Substitutions in a minibinder against a PAAR domain-containing protein

A site made of short strands and loops poses a mixed chemical problem. Nonpolar side chains lie among charged ones and exposed backbone groups, and a binder has to make up for whatever water it displaces from them. The target here, a PAAR domain-containing protein from Betaproteobacteria, presented such a surface to a 94-residue minibinder.

Target sequence: MSRAIICVGDTTTHGGQVLEGDGQILVLGRAVARVGDRVRCPKCKGVYVIVEGDPKLSALNGQNIALEGMQTSCGARLISSQTNAKCD

Starting binder sequence: DEDDRREIERIKKSLRLFVVILKSLLRQNGKFSRRRRRRIRRFIREIERILRAFERRENEKSVRTIRAIFDRVRAKVAKLIKADRVIEILVKKD

A model of the two together, with the target as the first chain:
Amino acid sequence: MSRAIICVGDTTTHGGQVLEGDGQILVLGRAVARVGDRVRCPKCKGVYVIVEGDPKLSALNGQNIALEGMQTSCGARLISSQTNAKCD
Amino acid sequence: DEDDRREIERIKKSLRLFVVILKSLLRQNGKFSRRRRRRIRRFIREIERILRAFERRENEKSVRTIRAIFDRVRAKVAKLIKADRVIEILVKKD
Repeated sequence: MSRAIICVGDTTTHGGQVLEGDGQILVLGRAVARVGDRVRCPKCKGVYVIVEGDPKLSALNGQNIALEGMQTSCGARLISSQTNAKCD
Repeated sequence: DEDDRREIERIKKSLRLFVVILKSLLRQNGKFSRRRRRRIRRFIREIERILRAFERRENEKSVRTIRAIFDRVRAKVAKLIKADRVIEILVKKD
């Protein structure tokens, strides 16, 4: 079962958005999100970070890659707009 | 020794990410010529072969050897991606 890669601009279950990603890895022009990247959350009123990542995938600098359904520090789950960039 | 193991695992994780990204490029309809799609498929097969070799002989290769292989693969990915105006994975210089 595959889960999609999360990129900058993707949303969360709290209505938030991913703010940061690896500027060296763009999928369709948007940076790939990693553990530690910032996420805005309107429900929790602040900026939070991605805390969950795939242990088998990392960016060039070693940070694990965030996938759809993974969590932020405020408990929101990431929602991918990338239907074609999936981890098998 | 523990640092070596961590570096090897990091390299494997990055190689897996390259495969995921390259496969996603192939899934996009009408974005690439037949020649470019063939190059991407060949490169995916090369990376997958390297990953299988790591799984079979992980303890037999030095970190120096593995790092050299990774650097060669990274350079090929950067070159392939820079030439692809439809889907960009940019290698940013600091």

All structures and binding outcomes here were computed, with no experimental measurement behind them. Each trial was made from the best design so far, called the baseline, and compared with it. The first baseline was the starting binder, which could not be placed reliably on the target.

Trial 1 put histidine in place of Leu90 and glutamine in place of Lys92, in a loop near the binder's C terminus. The prediction was that the binder might well bind the target much as before. Neither version settled into a dependable pose, so the removal of a nonpolar side chain and a positive charge could not be read in terms of contacts. The baseline stayed.

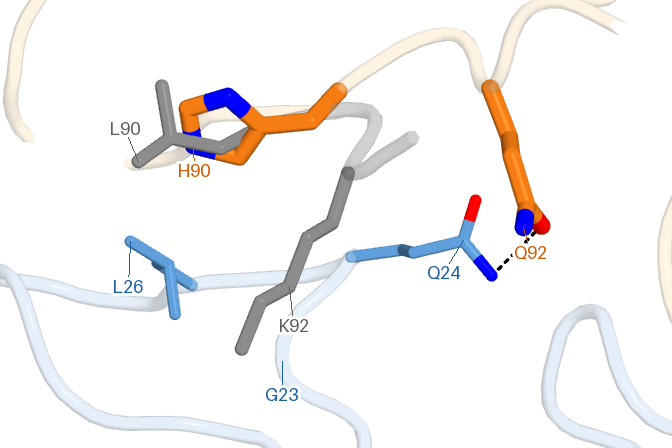
Histidine in place of binder Leu90 and glutamine in place of Lys92, with old side chains in gray, new ones in orange, and target Gly23, Gln24 and Leu26 in blue. Only one of the repeated predictions is pictured each time, with dashes for its possible hydrogen bonds; the text goes by what most predictions agree on, which may be fewer bonds.

In trial 2, the binder bearing arginine in place of Leu17, in its first helix, underperformed the baseline in predicted binding. A long, charged side chain may have been less suitable here than a nonpolar one, although there was no trustworthy pose before or after to support that inference. Leucine was retained.

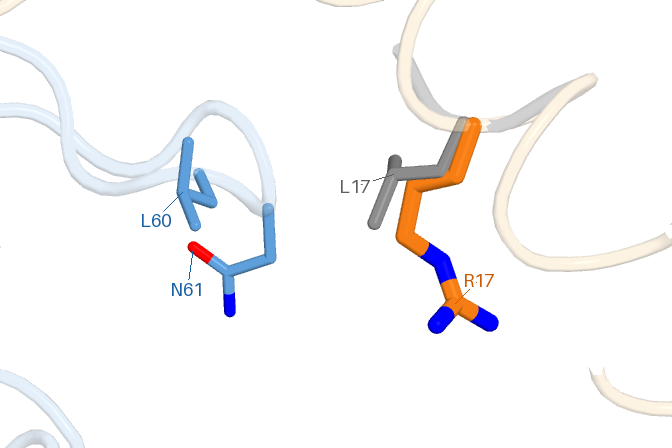
Arginine in place of binder Leu17, with the old binder laid onto the new pose and target Leu60 and Asn61 drawn.

In trial 3, the computed outcome of glycine in place of Arg27, at the end of the binder's first helix, was no real change in binding. The binder's position remained uncertain, leaving no contacts by which to judge the missing side chain. The substitution was not kept.

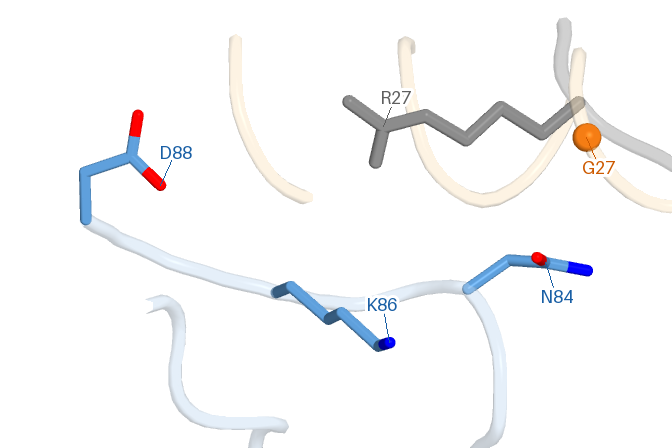
Glycine in place of binder Arg27, shown with target Asn84, Lys86 and Asp88.

Trial 4 changed two binder loop positions, with leucine in place of Gln28 and lysine in place of Leu90. The pair was predicted to leave the binder better able to bind the target. A pose could now be discerned, but binder Leu28 made no consistent contact and binder Lys90 only grazed target Gln24. These contacts did not explain the gain, and neither substitution could be credited alone. Both entered the baseline.

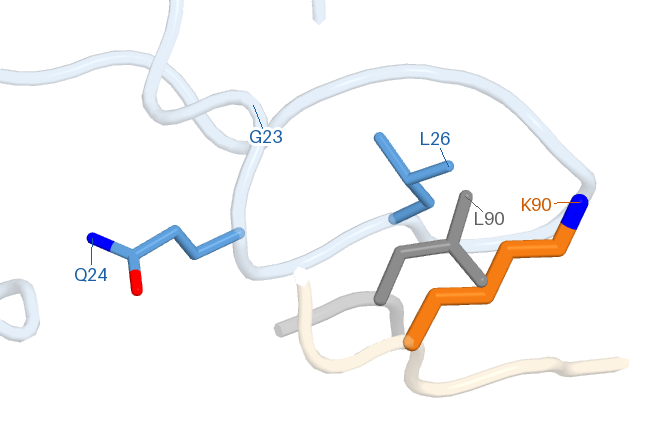
Lysine in place of binder Leu90, shown with target Gly23, Gln24 and Leu26.

In trial 5, with phenylalanine in place of Leu17 in the binder's first helix, predicted binding improved greatly. Leucine had rested against target Ile65 alone, whereas phenylalanine also reached target Ile5, Ile25 and Val32. The broad aromatic ring probably covered a cluster of aliphatic side chains that leucine could not span, shielding more nonpolar surface from water. Elsewhere, binder Lys13 gained a main-chain hydrogen bond with target Ser58, and binder Val86 lost its packing against target Leu28. Phe17 was carried forward.

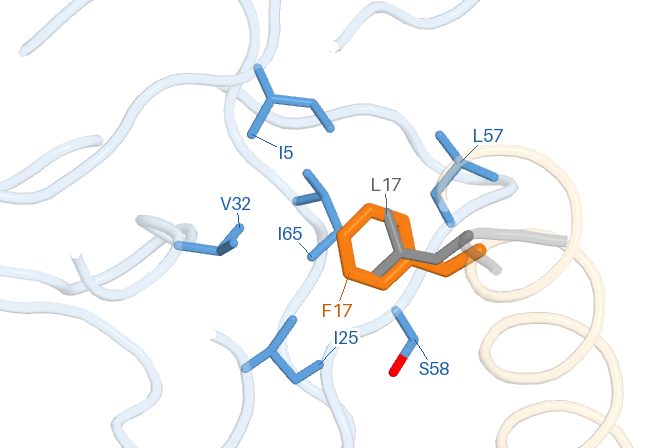
Phenylalanine in place of binder Leu17, shown with target Ile5, Ile25, Val32, Leu57, Ser58 and Ile65.

Trial 6 put histidine in place of binder Arg27, and modelled engagement of the target waned sharply. Arginine had lain against target Lys86, hydrogen-bonded to its backbone and formed a salt bridge with target Asp88. Histidine kept none of these interactions, plausibly because it is shorter and mostly uncharged. Binder Val86 regained its packing with target Leu28, while binder Lys13 lost its packing with target Pro55. The baseline was unchanged.

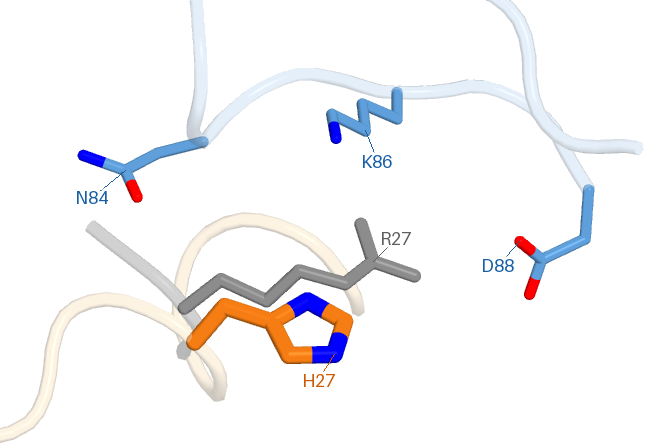
Histidine in place of binder Arg27, shown with target Asn84, Lys86 and Asp88.

In trial 7, with proline in place of Ser24 and isoleucine in place of Arg27, the binder was expected to bind far less avidly. Binder Ser24, also in the first helix, had sat against target Ala85 and hydrogen-bonded to the backbone of target Lys86. The variant no longer had a reliable pose. Proline tends to disrupt helices, and neither new side chain can form hydrogen bonds, so either substitution could have contributed. Both were dropped.

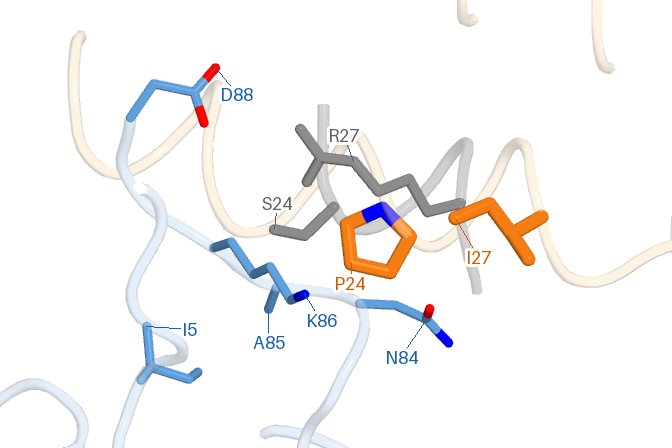
Proline in place of binder Ser24 and isoleucine in place of Arg27, shown with target Ile5, Asn84, Ala85, Lys86 and Asp88.

In trial 8, the binder bearing lysine in place of Arg10 and valine in place of Leu28 was predicted to underperform the baseline. Early in the first helix, lysine packed against target Gly62 as arginine had. Binder Leu28 had by now come to rest on target Asn84, which the shorter valine scarcely reached. Binder Lys13 also lost its packing with target Pro55. Looser packing may have caused the decline, but the substitutions were not separated, and neither was kept.

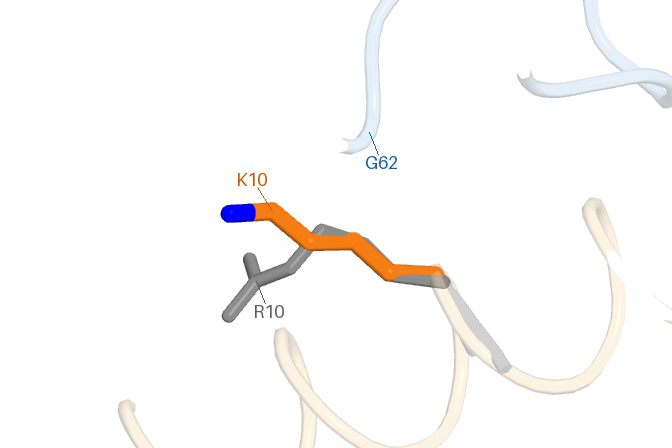
Lysine in place of binder Arg10, shown with target Gly62.

In trial 9, the predicted outcome of serine in place of binder Phe17 was a large loss of binding. Without the ring that had met target Ile5, Ile25, Val32 and Ile65, the binder could not be positioned with confidence. A small polar side chain offers little to such a cluster, and the result suggested that this contact anchored the interface. Phenylalanine stayed.

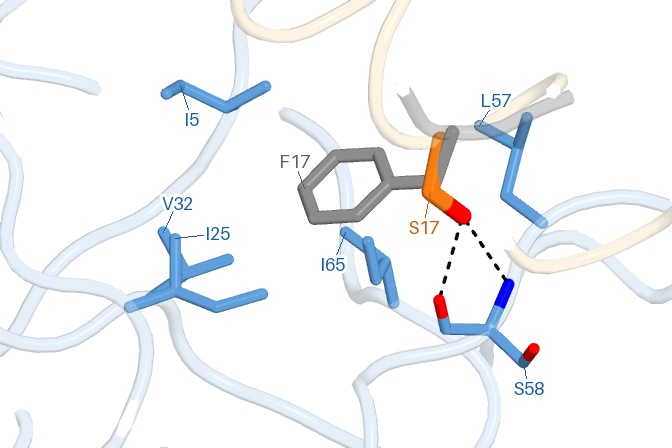
Serine in place of binder Phe17, shown with target Ile5, Ile25, Val32, Leu57, Ser58 and Ile65.

Trial 10 combined glutamate in place of Arg27 with isoleucine in place of Phe54, in the binder's second helix. The variant was computed to be better able to bind the target. Glutamate gave up arginine's contacts with target Lys86 and Asp88 and formed a salt bridge with that lysine, although it also brought a negative charge close to the aspartate. With opposite charges so near each other, the target apparently offered a partner to either arginine or glutamate.

Binder position 54 had no persistent target contact before or after, and binder Lys13 lost its packing with target Pro55. The contacts therefore did not fully explain the gain, and an effect of isoleucine on the binder's own fold remained possible. Both substitutions entered the baseline.

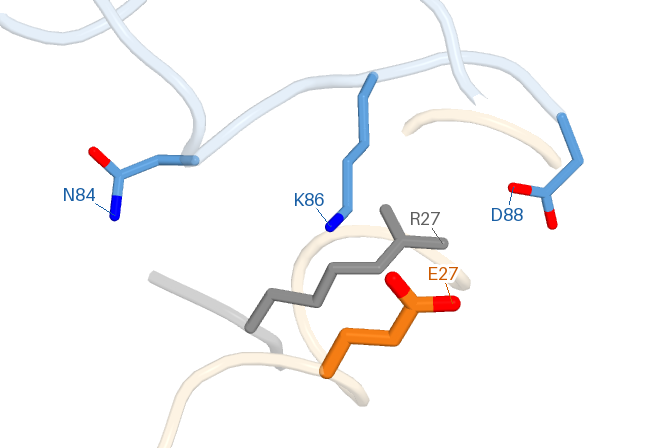
Glutamate in place of binder Arg27, shown with target Asn84, Lys86 and Asp88.

Trial 11 put alanine in place of binder Ser24 and tyrosine in place of Val91, in the C-terminal loop. Predicted engagement of the target fell steeply. Alanine still touched target Ala85 but, lacking a hydroxyl, lost the hydrogen bond to the backbone of target Lys86. Tyrosine merely brushed target Gln24, where valine had made no lasting contact. Binder Glu27 lost its salt bridge with target Lys86 and its proximity to target Asp88, and binder Phe17 lost target Ile5, although binder Ile87 gained packing with target Val27. The serine may have helped to seat the helix, but a cost from tyrosine could not be excluded. Neither substitution was retained.

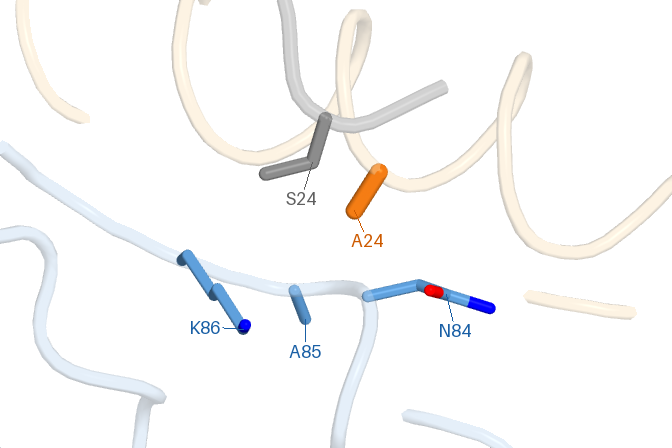
Alanine in place of binder Ser24, shown with target Asn84, Ala85 and Lys86.

In trial 12, with leucine in place of Phe17, the binder was predicted to bind much less avidly. Leucine kept the contact with target Ile65 but lost target Ile5, Ile25 and Val32. This reversal of trial 5 supported the inference that nonpolar character was not enough, and that the ring's size and shape mattered. The baseline stood.

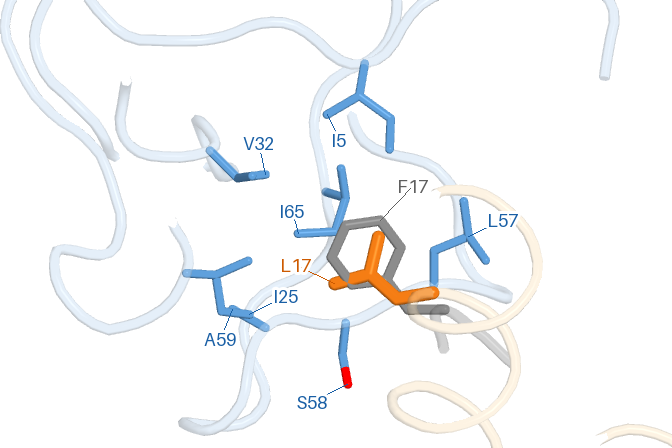
Leucine in place of binder Phe17, with target residues including Ile5, Ile25, Val32 and Ile65.

In trial 13, the binder bearing leucine in place of Phe17 and glutamine in place of Glu88, in its strand, fell far short of the baseline in modelled binding. Leucine again reached only target Ile65. Glutamine preserved the main-chain hydrogen bond with target Leu26 but lost glutamate's packing against it. Binder Lys13 gained a hydrogen bond to target Asn64, binder Ser24 lost its packing with target Ala85, and binder Glu27 was no longer close to target Asp88. Since leucine alone had caused a large decline, glutamine's share was unclear. Both were discarded.

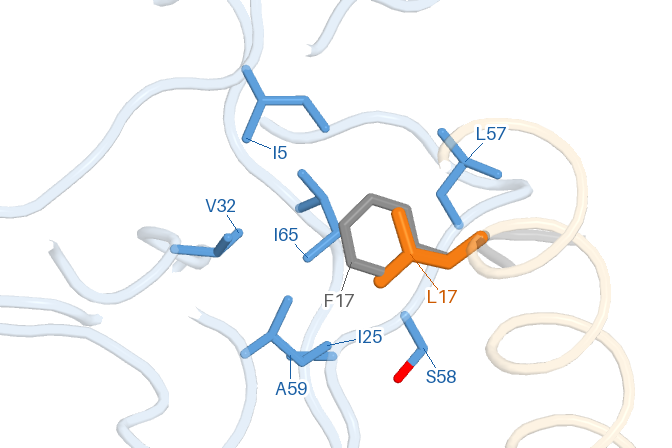
Leucine in place of binder Phe17, shown with target Ile5, Ile25, Val32, Leu57, Ser58, Ala59 and Ile65.

In trial 14, the computed outcome of alanine in place of binder Ile40 and glutamine in place of Glu88 was a large loss of binding. Glutamine again kept the backbone bond to target Leu26 without the packing. Binder position 40, in the second helix, had no regular target contact with either side chain. Shortening it may have loosened the binder's internal packing, but that could not be distinguished from an effect in the strand. The baseline was kept.

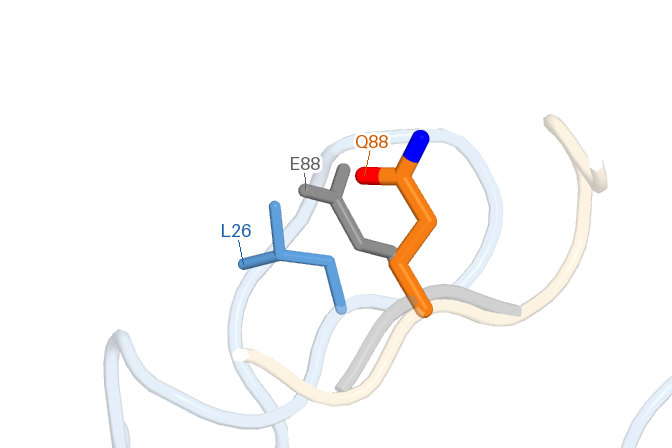
Glutamine in place of binder Glu88, shown with target Leu26.

In trial 15, with isoleucine in place of Val20 in the binder's first helix and glycine in place of Thr65 in its third, predicted binding weakened greatly. Isoleucine met target Leu57 and Cys87 just as valine had, and neither residue at binder position 65 held a target contact. Binder Glu27, however, lost its salt bridge with target Lys86. The added bulk might have shifted the first helix, or flexible glycine might have destabilized the third. Neither substitution was carried forward.

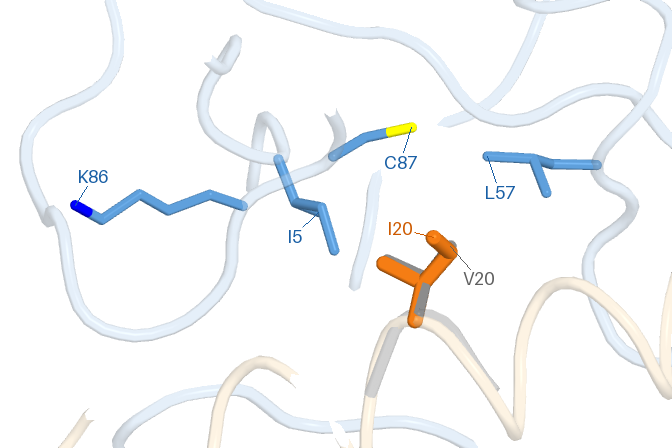
Isoleucine in place of binder Val20, shown with target Ile5, Leu57, Lys86 and Cys87.

Trial 16 paired isoleucine in place of binder Val20 with asparagine in place of Val86, in the loop leading into the strand. Modelled engagement of the target waned severely. Binder Val86 had made a main-chain hydrogen bond with target Leu28 and packed against target Asn84, but the variant had no dependable pose. Polar asparagine may have unsettled the approach to the strand. Isoleucine was also suspect, having appeared in two large declines, though it was never tried alone. Both were dropped.

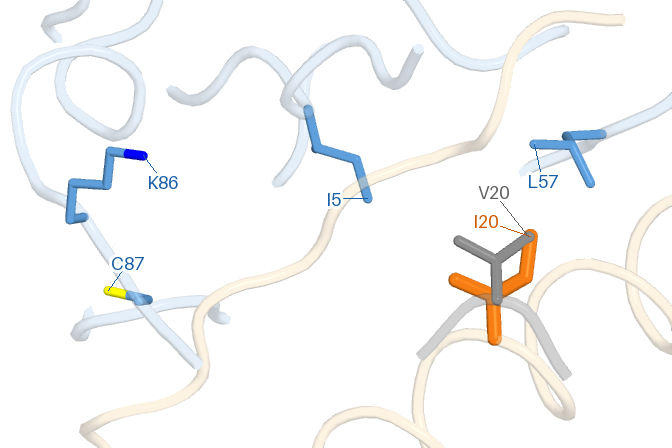
Isoleucine in place of binder Val20, with target Ile5, Leu57, Lys86 and Cys87 drawn.

The best design overall came from trial 10. It carried phenylalanine in place of Leu17, glutamate in place of Arg27, leucine in place of Gln28, isoleucine in place of Phe54 and lysine in place of Leu90. Its interface was modelled with confidence, and its predicted binding was far better than that of the starting binder.

Final binder sequence: DEDDRREIERIKKSLRFFVVILKSLLELNGKFSRRRRRRIRRFIREIERILRAIERRENEKSVRTIRAIFDRVRAKVAKLIKADRVIEIKVKKD

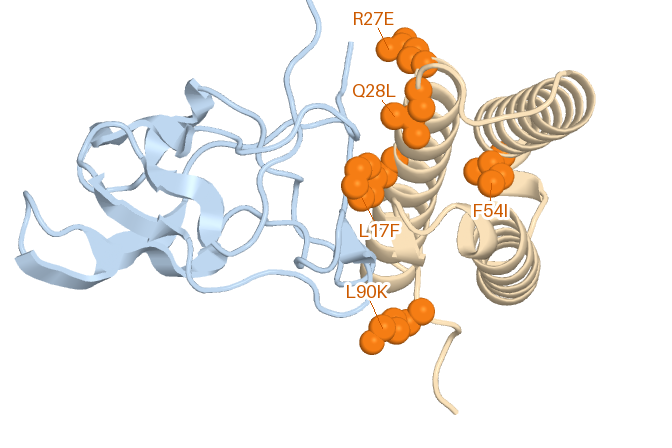
The whole final complex, with the target in pale blue, the binder in pale orange and the side chains that differ from the start as orange spheres.

The predictions favored a binder that met this target with both a helix and a short strand. The clearest preference was for a large aromatic side chain, phenylalanine, at binder position 17, against target Ile5, Ile25, Val32 and Ile65. Around it, binder Lys13 and Ser14 hydrogen-bonded to the backbone of the target loop from Pro55 to Ala59, and binder Phe18, Phe70 and Arg74 covered target Leu60. Binder position 27 did best with a charged side chain able to reach target Lys86 or Asp88. Less certainly, since the evidence came from paired substitutions, the predictions favored a compact valine at binder position 20, a serine hydroxyl at 24 and the reach of leucine at 28.

In and beside the strand, the favored design paired the backbones of binder Val86, Glu88 and Lys90 with those of target Leu28, Leu26 and Gln24, respectively, and each of those binder residues added packing. The predictions argued against leucine, serine or arginine at binder position 17 and histidine at 27. They also suggested caution with proline or glycine in the middle of a helix, asparagine at 86, glutamine at 88, and the trimming of nonpolar residues such as binder Ile40, even where these lay away from the interface.